# Substitutions in a nanobody directed at OX-2

The target is the Ig-like V-type domain of human OX-2 membrane glycoprotein.

Target sequence: QVQVVTQDEREQLYTPASLKCSLQNAQEALIVTWQKKKAVSPENMVTFSENHGVVIQPAYKDKINITQLGLQNSTITFWNITLEDEGCYMCLFNTFGFGKISGTACLTVYV

Starting nanobody, numbered sequentially along its chain: QLQLVESGGGLVQPGGSLRLSCEASGFLISISFNGWYRQAPGKQRELVAFIRTDGSTSYADSVKGRFTISRDNAKNTVYLQMNSLRPEDTAIYYCATFAYVLGDGVYIKEYWGKGTPVTVSS

Structure prediction before any mutation:
């Protein structure tokens, strides 16, 4: 049974936070993409792939990085979260056999 | 005019062998990911074998030890050597190629052939 396992996180304002995604029961993916859910459409944050490595979008270059590299397990880390970072994030794996498989992890920020 | 053309399918007895070929035109397989997929009647398409840009391979558990994917960059062709064939290998076999495309991130573009039928029966 192919799925992406995630866990919501609750972290204190102005501290680091990490979100994790784990692709279960599938061969590795070609690419993993992290997106922030926005009012109109999801916004791409960072991708990881064999041929291009980590590609972080300009708006996120000093805010996040992938701290666990891989095409089965992926972790992004925010270096210093603000209230603006609160929300839900999606990780998408383009798999060899099952197409795009995704999961959602939500970050709650407390004072 | 990007194309993938499969050939080499047919009727074979159990225990027999077939070699499928997938010739690409309009792009280079050497800079892409390549795979073989199959679809039996009434079932979903499944991955059979995959070869990456660096030459490393992956196989479905059901075909490990019996099937071998390879490619010949000079001929721009991907092969699937199928040995010790079983009735459950009966399916239409499809060649697929996956390429990275850059945009507001990295994306995958897929190309698929029309398929070549393989029947394994006594």
């Amino acid at each position: 049974q192919v799925q992406v396992v995630t866990q919501d996180e609750r972290e204190q304002l102005y501290t680091p936070a990490s979100l994790k995604c784990s692709l279960q029961n599938a061969q590795e993916a070609l690419i993993v993409t992290w997106q922030k859910k926005k009012a109109v459409s999801p916004e791409n944050m960072v991708t990881f792939s064999e041929n291009h490595g980590v590609v972080i979008q300009p708006a996120y270059k000093d805010k996040i990085n992938i701290t666990q590299l891989g095409l089965q397990n992926s972790t992004i880390t925010f270096w210093n979260i603000t209230l603006e970072d609160e929300g839900c994030y999606m990780c998408l794996f383009n798999t060899f056999g099952f197409g795009k498989i995704s999961g959602t992890a939500c970050l709650t920020v407390y004072v | 005019q990007l194309q993938l053309v499969e050939s080499g399918g047919g009727l074979v007895q159990p225990g027999g062998s077939l070699r499928l070929s997938c010739e690409a035109s309009g792009f280079l397989i050497s800079i892409s990911f390549n795979g073989w997929y199959r679809q039996a009647p009434g079932k979903q398409r499944e991955l059979v074998a995959f070869i990456r840009t660096d030459g490393s391979t992956s196989y479905a558990d059901s075909v490990k030890g019996r099937f071998t994917i390879s490619r010949d960059n000079a001929k721009n062709t991907v092969y699937l050597q199928m040995n010790s064939l079983r009735p459950e290998d009966t399916a239409i076999y499809y060649c697929a190629t996956f390429a990275y495309v850059l945009g507001d991130g990295v994306y995958i573009k897929e190309y698929w052939g029309k398929g070549t039928p393989v029947t394994v029966s006594s």

All structures and binding outcomes here are computational predictions, and none has been measured.

## Proline in place of Gly105

Per the model, proline in place of Gly105 in the binder's CDR3 probably impairs recognition. Glycine only grazes target Gln57, which does little to explain the loss, and the mutant cannot be placed reliably on the target. The starting design remains the template, the best design so far.

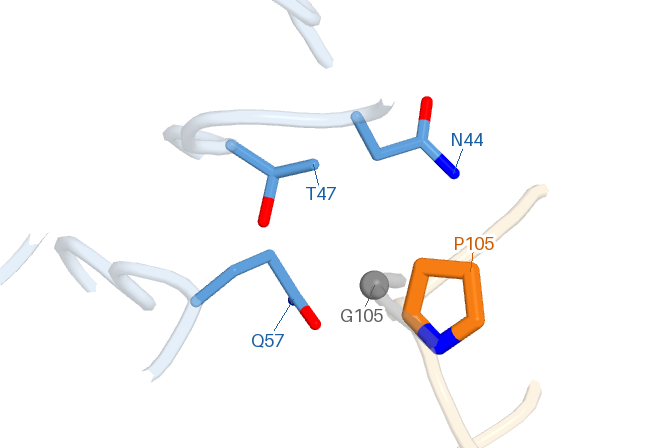
Proline (orange) in place of Gly105 (gray), with target Asn44, Thr47 and Gln57 (blue). The close-ups each come from a single predicted structure, whose polar contacts are dashed; the text counts only contacts that most of the models share.

## Phenylalanine in place of Tyr100

Carrying phenylalanine in place of Tyr100, the binder is predicted to bind more weakly than the template. This CDR3 tyrosine hydrogen-bonds to the backbone of target Leu30 and rests against target Ser49, Asn51 and His52. Phenylalanine keeps the ring but yields no dependable pose, suggesting that the hydroxyl matters.

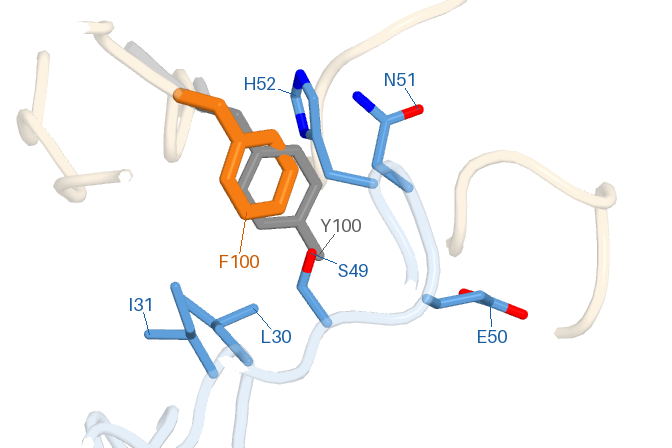
Phenylalanine in place of Tyr100, with target Leu30, Ser49, Asn51 and His52.

## Serine in place of Arg52, histidine in place of Tyr100

With serine at binder position 52 and histidine at 100, interaction is expected to be disfavoured. In the template, Arg52 of CDR2 forms a salt bridge with target Glu28 and lies against target Phe96. Serine lacks that charge and reach, but the mutant's placement is uncertain and either substitution could be responsible.

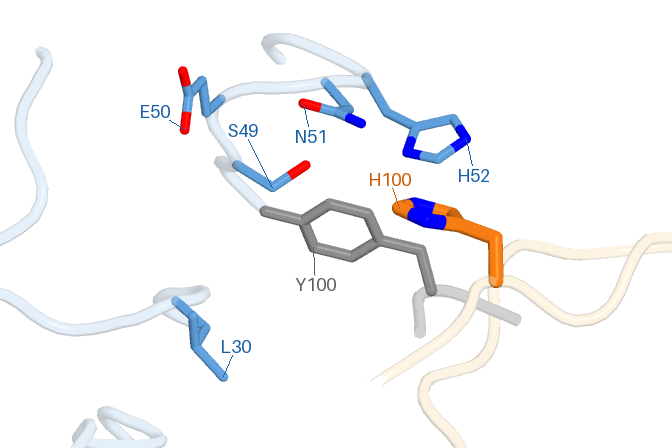
Histidine in place of Tyr100, laid onto the template's pose, with target Leu30, Asn51 and His52.

## Histidine in place of Tyr100

Should histidine alone replace Tyr100, recognition is predicted to deteriorate. No reliable pose emerges even with Arg52 retained. The shorter side chain presumably cannot reproduce tyrosine's bond to the target Leu30 backbone.

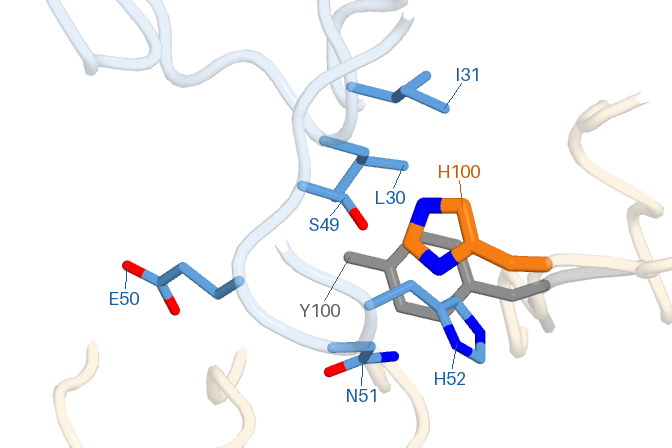
Histidine in place of Tyr100, with target Leu30, Ser49, Asn51 and His52.

## Histidine in place of Phe33

Judged against the template, histidine in place of Phe33 confers improved predicted binding. Either ring at this CDR1 position lies against target Leu30, but in the mutant the binder's Tyr100 gains a hydrogen bond to target Asn51. A smaller, polar ring may better suit the border between the leucine and its polar neighbours. This mutant becomes the template.

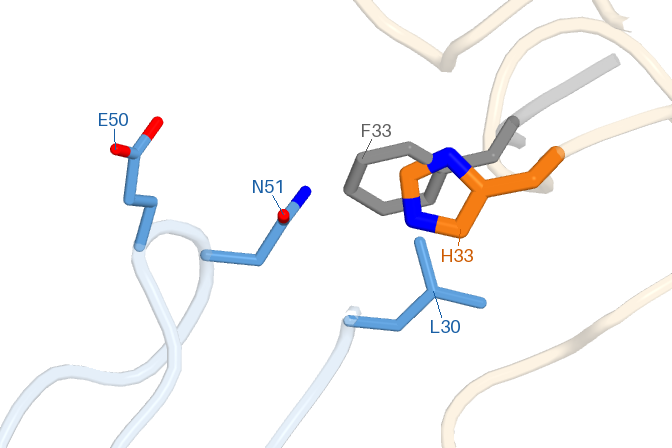
Histidine in place of Phe33, with target Leu30, Glu50 and Asn51.

## Isoleucine in place of Val106

Per the model, isoleucine in place of Val106 probably leaves recognition intact. Both CDR3 side chains meet target Ile31, His52 and Val55, so the extra carbon appears to add little. The template keeps valine.

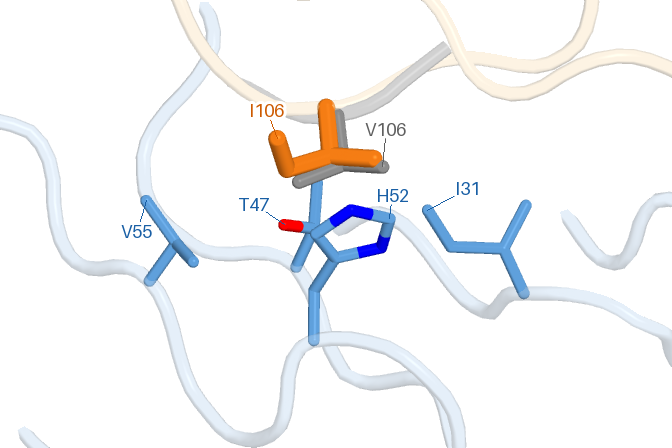
Isoleucine in place of Val106, with target Ile31, His52 and Val55.

## Glutamine in place of Tyr100, histidine in place of Gly105

Carrying glutamine at 100 and histidine at 105, the binder forms a far weaker modelled interaction than the template does. No trustworthy arrangement is found. Losing tyrosine's packing and its bonds to target Leu30 and Asn51 is a plausible cause, though histidine may contribute.

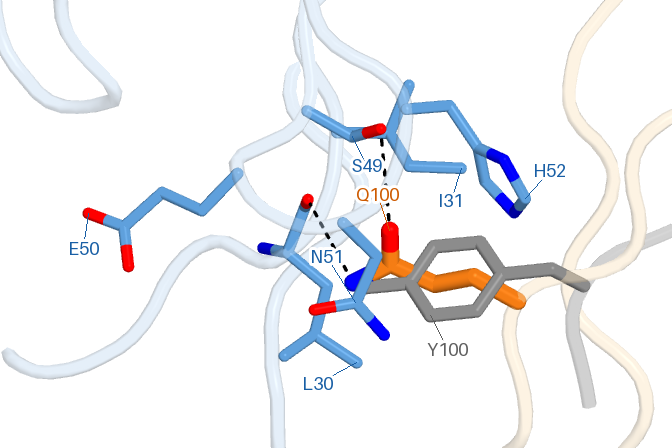
Glutamine in place of Tyr100, with target Leu30, Ser49, Asn51 and His52.

## Threonine in place of Tyr100

With threonine in place of Tyr100, interaction is expected to be strongly disfavoured. The complex cannot be modelled with confidence. Threonine offers a hydroxyl, but probably on too short a side chain to reach target Leu30 or cover the surface around target His52.

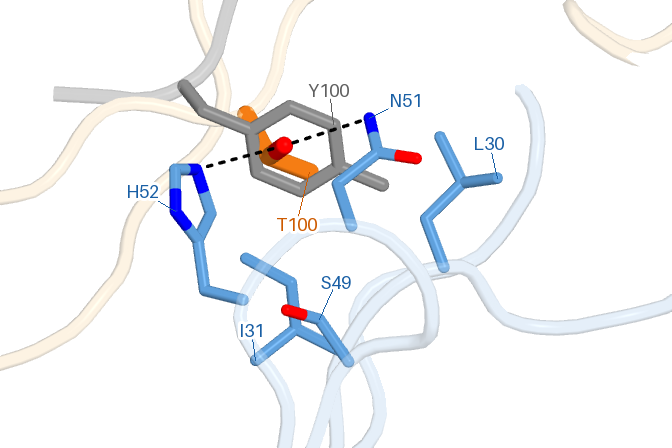
Threonine in place of Tyr100, with target Leu30, Ile31, Asn51 and His52.

## Prolines in place of His33 and Asp104

Should prolines replace His33 and Asp104, recognition is predicted to deteriorate. Pro33 still meets target Leu30 and adds target Phe96. In CDR3, the Asp104 backbone bonds to target Asn44 and Gln57, whereas proline, which has no amide hydrogen, keeps only the Asn44 link. The binder's Thr53 and Tyr100 also lose their bonds to target Asn51. These losses may outweigh the new contacts, though neither proline can be singled out.

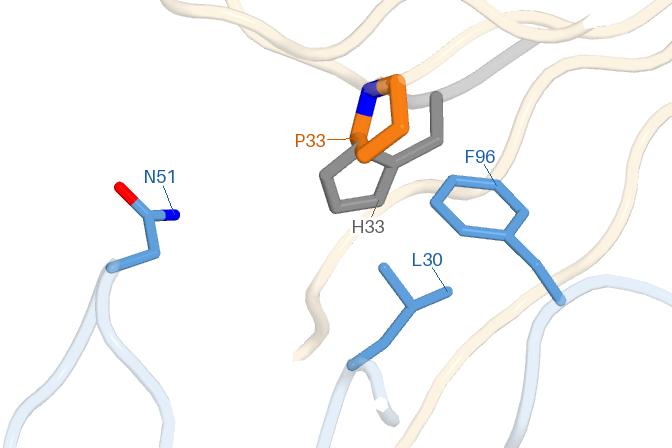
Proline in place of His33, with target Leu30, Asn51 and Phe96.

## Lysine in place of Thr53, threonine in place of Val106

Judged against the template, lysine at 53 with threonine at 106 confers greatly diminished predicted binding. Thr53 of CDR2 bonds to target Asn51, while lysine finds no lasting partner. Thr106 gives up valine's packing against target Ile31, His52 and Val55 for a backbone bond to target Asn94. The binder shifts, and its framework Leu47 leaves target Phe96 and Gly97. Either substitution could drive the movement.

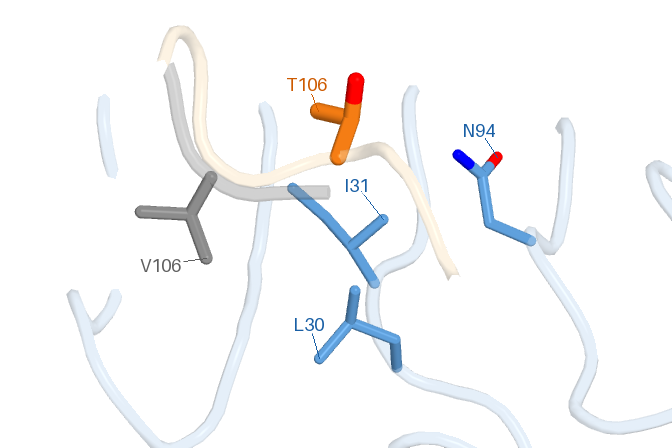
Threonine in place of Val106, with the old binder laid onto the new pose beside target Leu30, Ile31 and Asn94.

## Serine in place of Ile108

Per the model, serine in place of Ile108 probably impairs recognition. This CDR3 isoleucine nestles against target Leu30, Ile31 and Asn94, whereas serine only hydrogen-bonds to that asparagine. The binder's Tyr100 also loses its bond to target Leu30, and its Leu47 parts from target Phe96 and Gly97. A polar link seems a poor exchange for nonpolar bulk here.

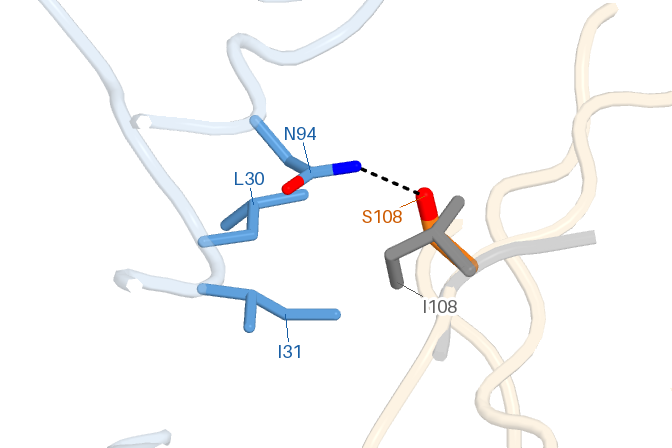
Serine in place of Ile108, with target Leu30, Ile31 and Asn94.

## Arginine in place of Asp104, proline in place of Gly105

Carrying arginine at 104 and proline at 105, the binder is predicted to bind more strongly than the template. Aspartate bonds to target Asn44 and Gln57 through its backbone. Arginine keeps the Gln57 link, while its long side chain bonds to the target Ile56 backbone and lies along target Pro58. Pro105 settles against target Asn44, to which the binder's Tyr107 no longer bonds.

Proline alone fares worse in the starting design, so arginine's reach or the pairing may explain the gain. Both substitutions enter the template.

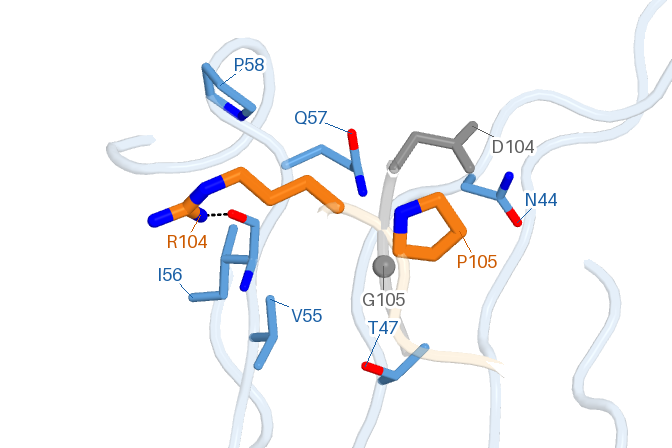
Arginine and proline in place of Asp104 and Gly105, with target Asn44, Ile56, Gln57 and Pro58.

## Phenylalanine in place of Ser58

With phenylalanine in place of Ser58 in CDR2, interaction is expected to be favoured. Serine already touches target Phe96, but the ring spans both Phe96 and Gln27 of the target, probably burying more surface. The binder's Arg52 also gains a bond to the target Glu28 backbone. The substitution is carried forward.

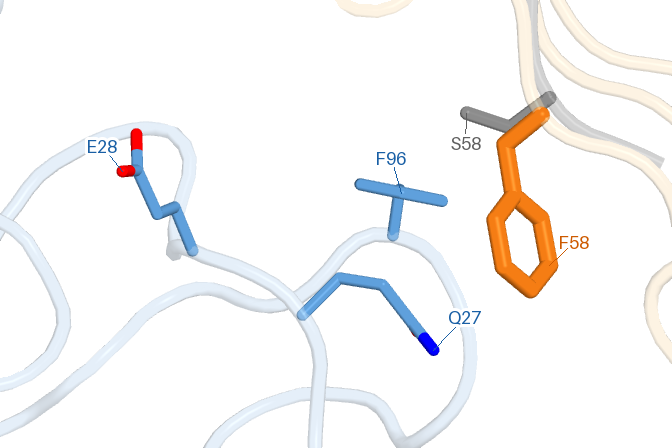
Phenylalanine in place of Ser58, with target Gln27, Glu28 and Phe96.

## Glutamate in place of Gly103

Should glutamate replace Gly103 in CDR3, recognition is predicted to continue essentially unaltered. Glycine merely brushes target Val55, and glutamate makes no persistent contact. The binder's Arg104 and Pro105 trade some partners for others, apparently to no net effect. The template keeps glycine.

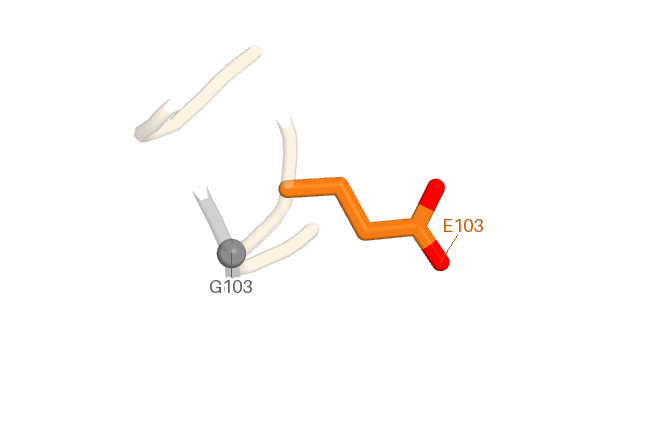
Glutamate in place of Gly103, with no target residue near enough to draw.

## Lysine in place of Arg52, tyrosine in place of Leu102

Judged against the template, lysine at 52 with tyrosine at 102 confers diminished computed binding. Lysine exchanges arginine's bond to the target Glu28 backbone for salt bridges with target Glu28 and Glu50. Tyr102 in CDR3, like leucine, meets target His52. Meanwhile, Thr53 loses target Asn51 and Ile108 loses target Asn94. The new charge pairs apparently fail to compensate, though each substitution's share is unknown.

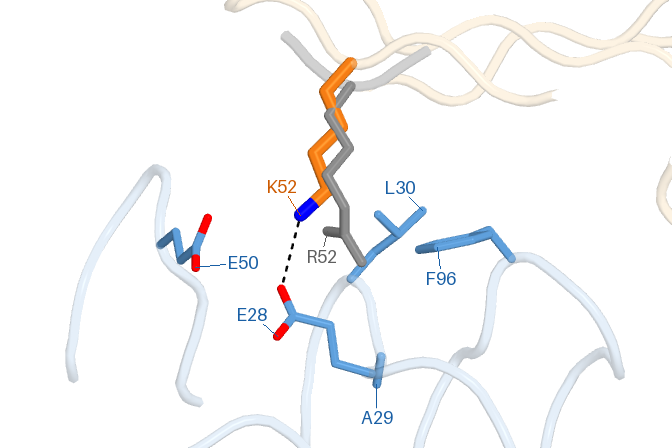
Lysine in place of Arg52, with target Glu28, Glu50 and Phe96.

## Leucines in place of Phe98 and Tyr107

Per the model, leucines in place of Phe98 and Tyr107 in CDR3 probably impair recognition severely. Leu98 retains contact with target Leu30 and adds target Phe96, while position 107 skims target Ile31 before and after. The binder's Arg52 switches from the backbone of target Glu28 to its carboxylate. These modest changes do not explain so large a loss.

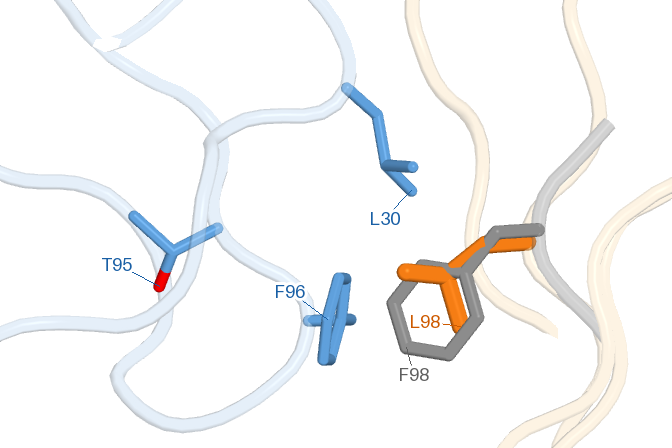
Leucine in place of Phe98, with target Leu30, Thr95 and Phe96.

## Aspartate in place of Gly103, asparagine in place of Ile108

Carrying aspartate at 103 and asparagine at 108, the binder forms a far weaker predicted interaction than the template does. Its pose is unresolved. Since glutamate is tolerated at 103 and serine is unfavourable at 108, the likelier cause is losing isoleucine's fit against target Ile31 and Asn94, although neither substitution is tested alone.

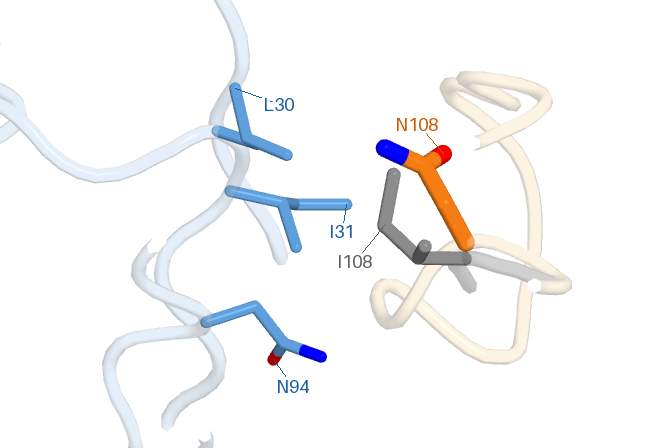
Asparagine in place of Ile108, laid onto the template's pose, with target Leu30, Ile31 and Asn94.

## Histidine in place of Tyr100, phenylalanine in place of Ile108

With histidine at binder position 100 and phenylalanine at 108, interaction is expected to be strongly disfavoured. Histidine bonds to target Ser49 and His52 instead of target Leu30 and Asn51. Phenylalanine keeps isoleucine's partners and adds target Leu30, but the binder's Arg52 and Thr53 lose their hydrogen bonds to the target. The result fits a need for tyrosine at 100, though added bulk at 108 may also cost.

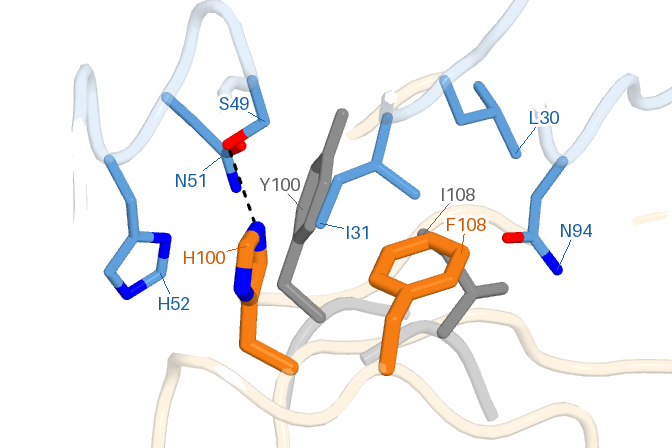
Histidine and phenylalanine in place of Tyr100 and Ile108, with target Leu30, Ile31, Ser49, His52 and Asn94.

## The design with His33, Phe58, Arg104 and Pro105

The best design overall has histidine in place of Phe33, phenylalanine in place of Ser58, arginine in place of Asp104 and proline in place of Gly105. Its interface is modelled with confidence, and its predicted binding is far better than that of the starting nanobody.

Final sequence: QLQLVESGGGLVQPGGSLRLSCEASGFLISISHNGWYRQAPGKQRELVAFIRTDGSTFYADSVKGRFTISRDNAKNTVYLQMNSLRPEDTAIYYCATFAYVLGRPVYIKEYWGKGTPVTVSS

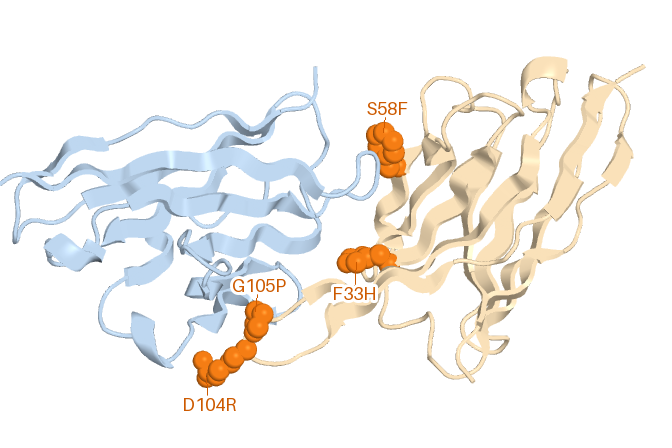
The final complex, with the target pale blue, the binder pale orange and the side chains that differ from the start as orange spheres.

## What OX-2 asks of a binder

The predictions favour nonpolar cover for target Leu30, Ile31 and Phe96, combined with hydrogen bonds to the target backbone. On the binder, Tyr100 supplies both ring and hydroxyl, and every mutant lacking it fares worse. Aliphatic side chains suit positions 106 and 108, and Phe98 is best retained along with Tyr107. The binder's Tyr37, Leu47 and Phe50 engage target Phe96, though no alternatives are tested, while its Arg52 and Thr53 bond to target Glu28 and Asn51.

Predicted binding improves with histidine at 33, phenylalanine at 58, and arginine at 104 paired with proline at 105. Isoleucine at 106 and glutamate at 103 are tolerated without benefit. The models discourage replacing Tyr100, putting small polar residues at 108, introducing Pro105 alone, and accepting new contacts at the price of the bonds to target Asn51.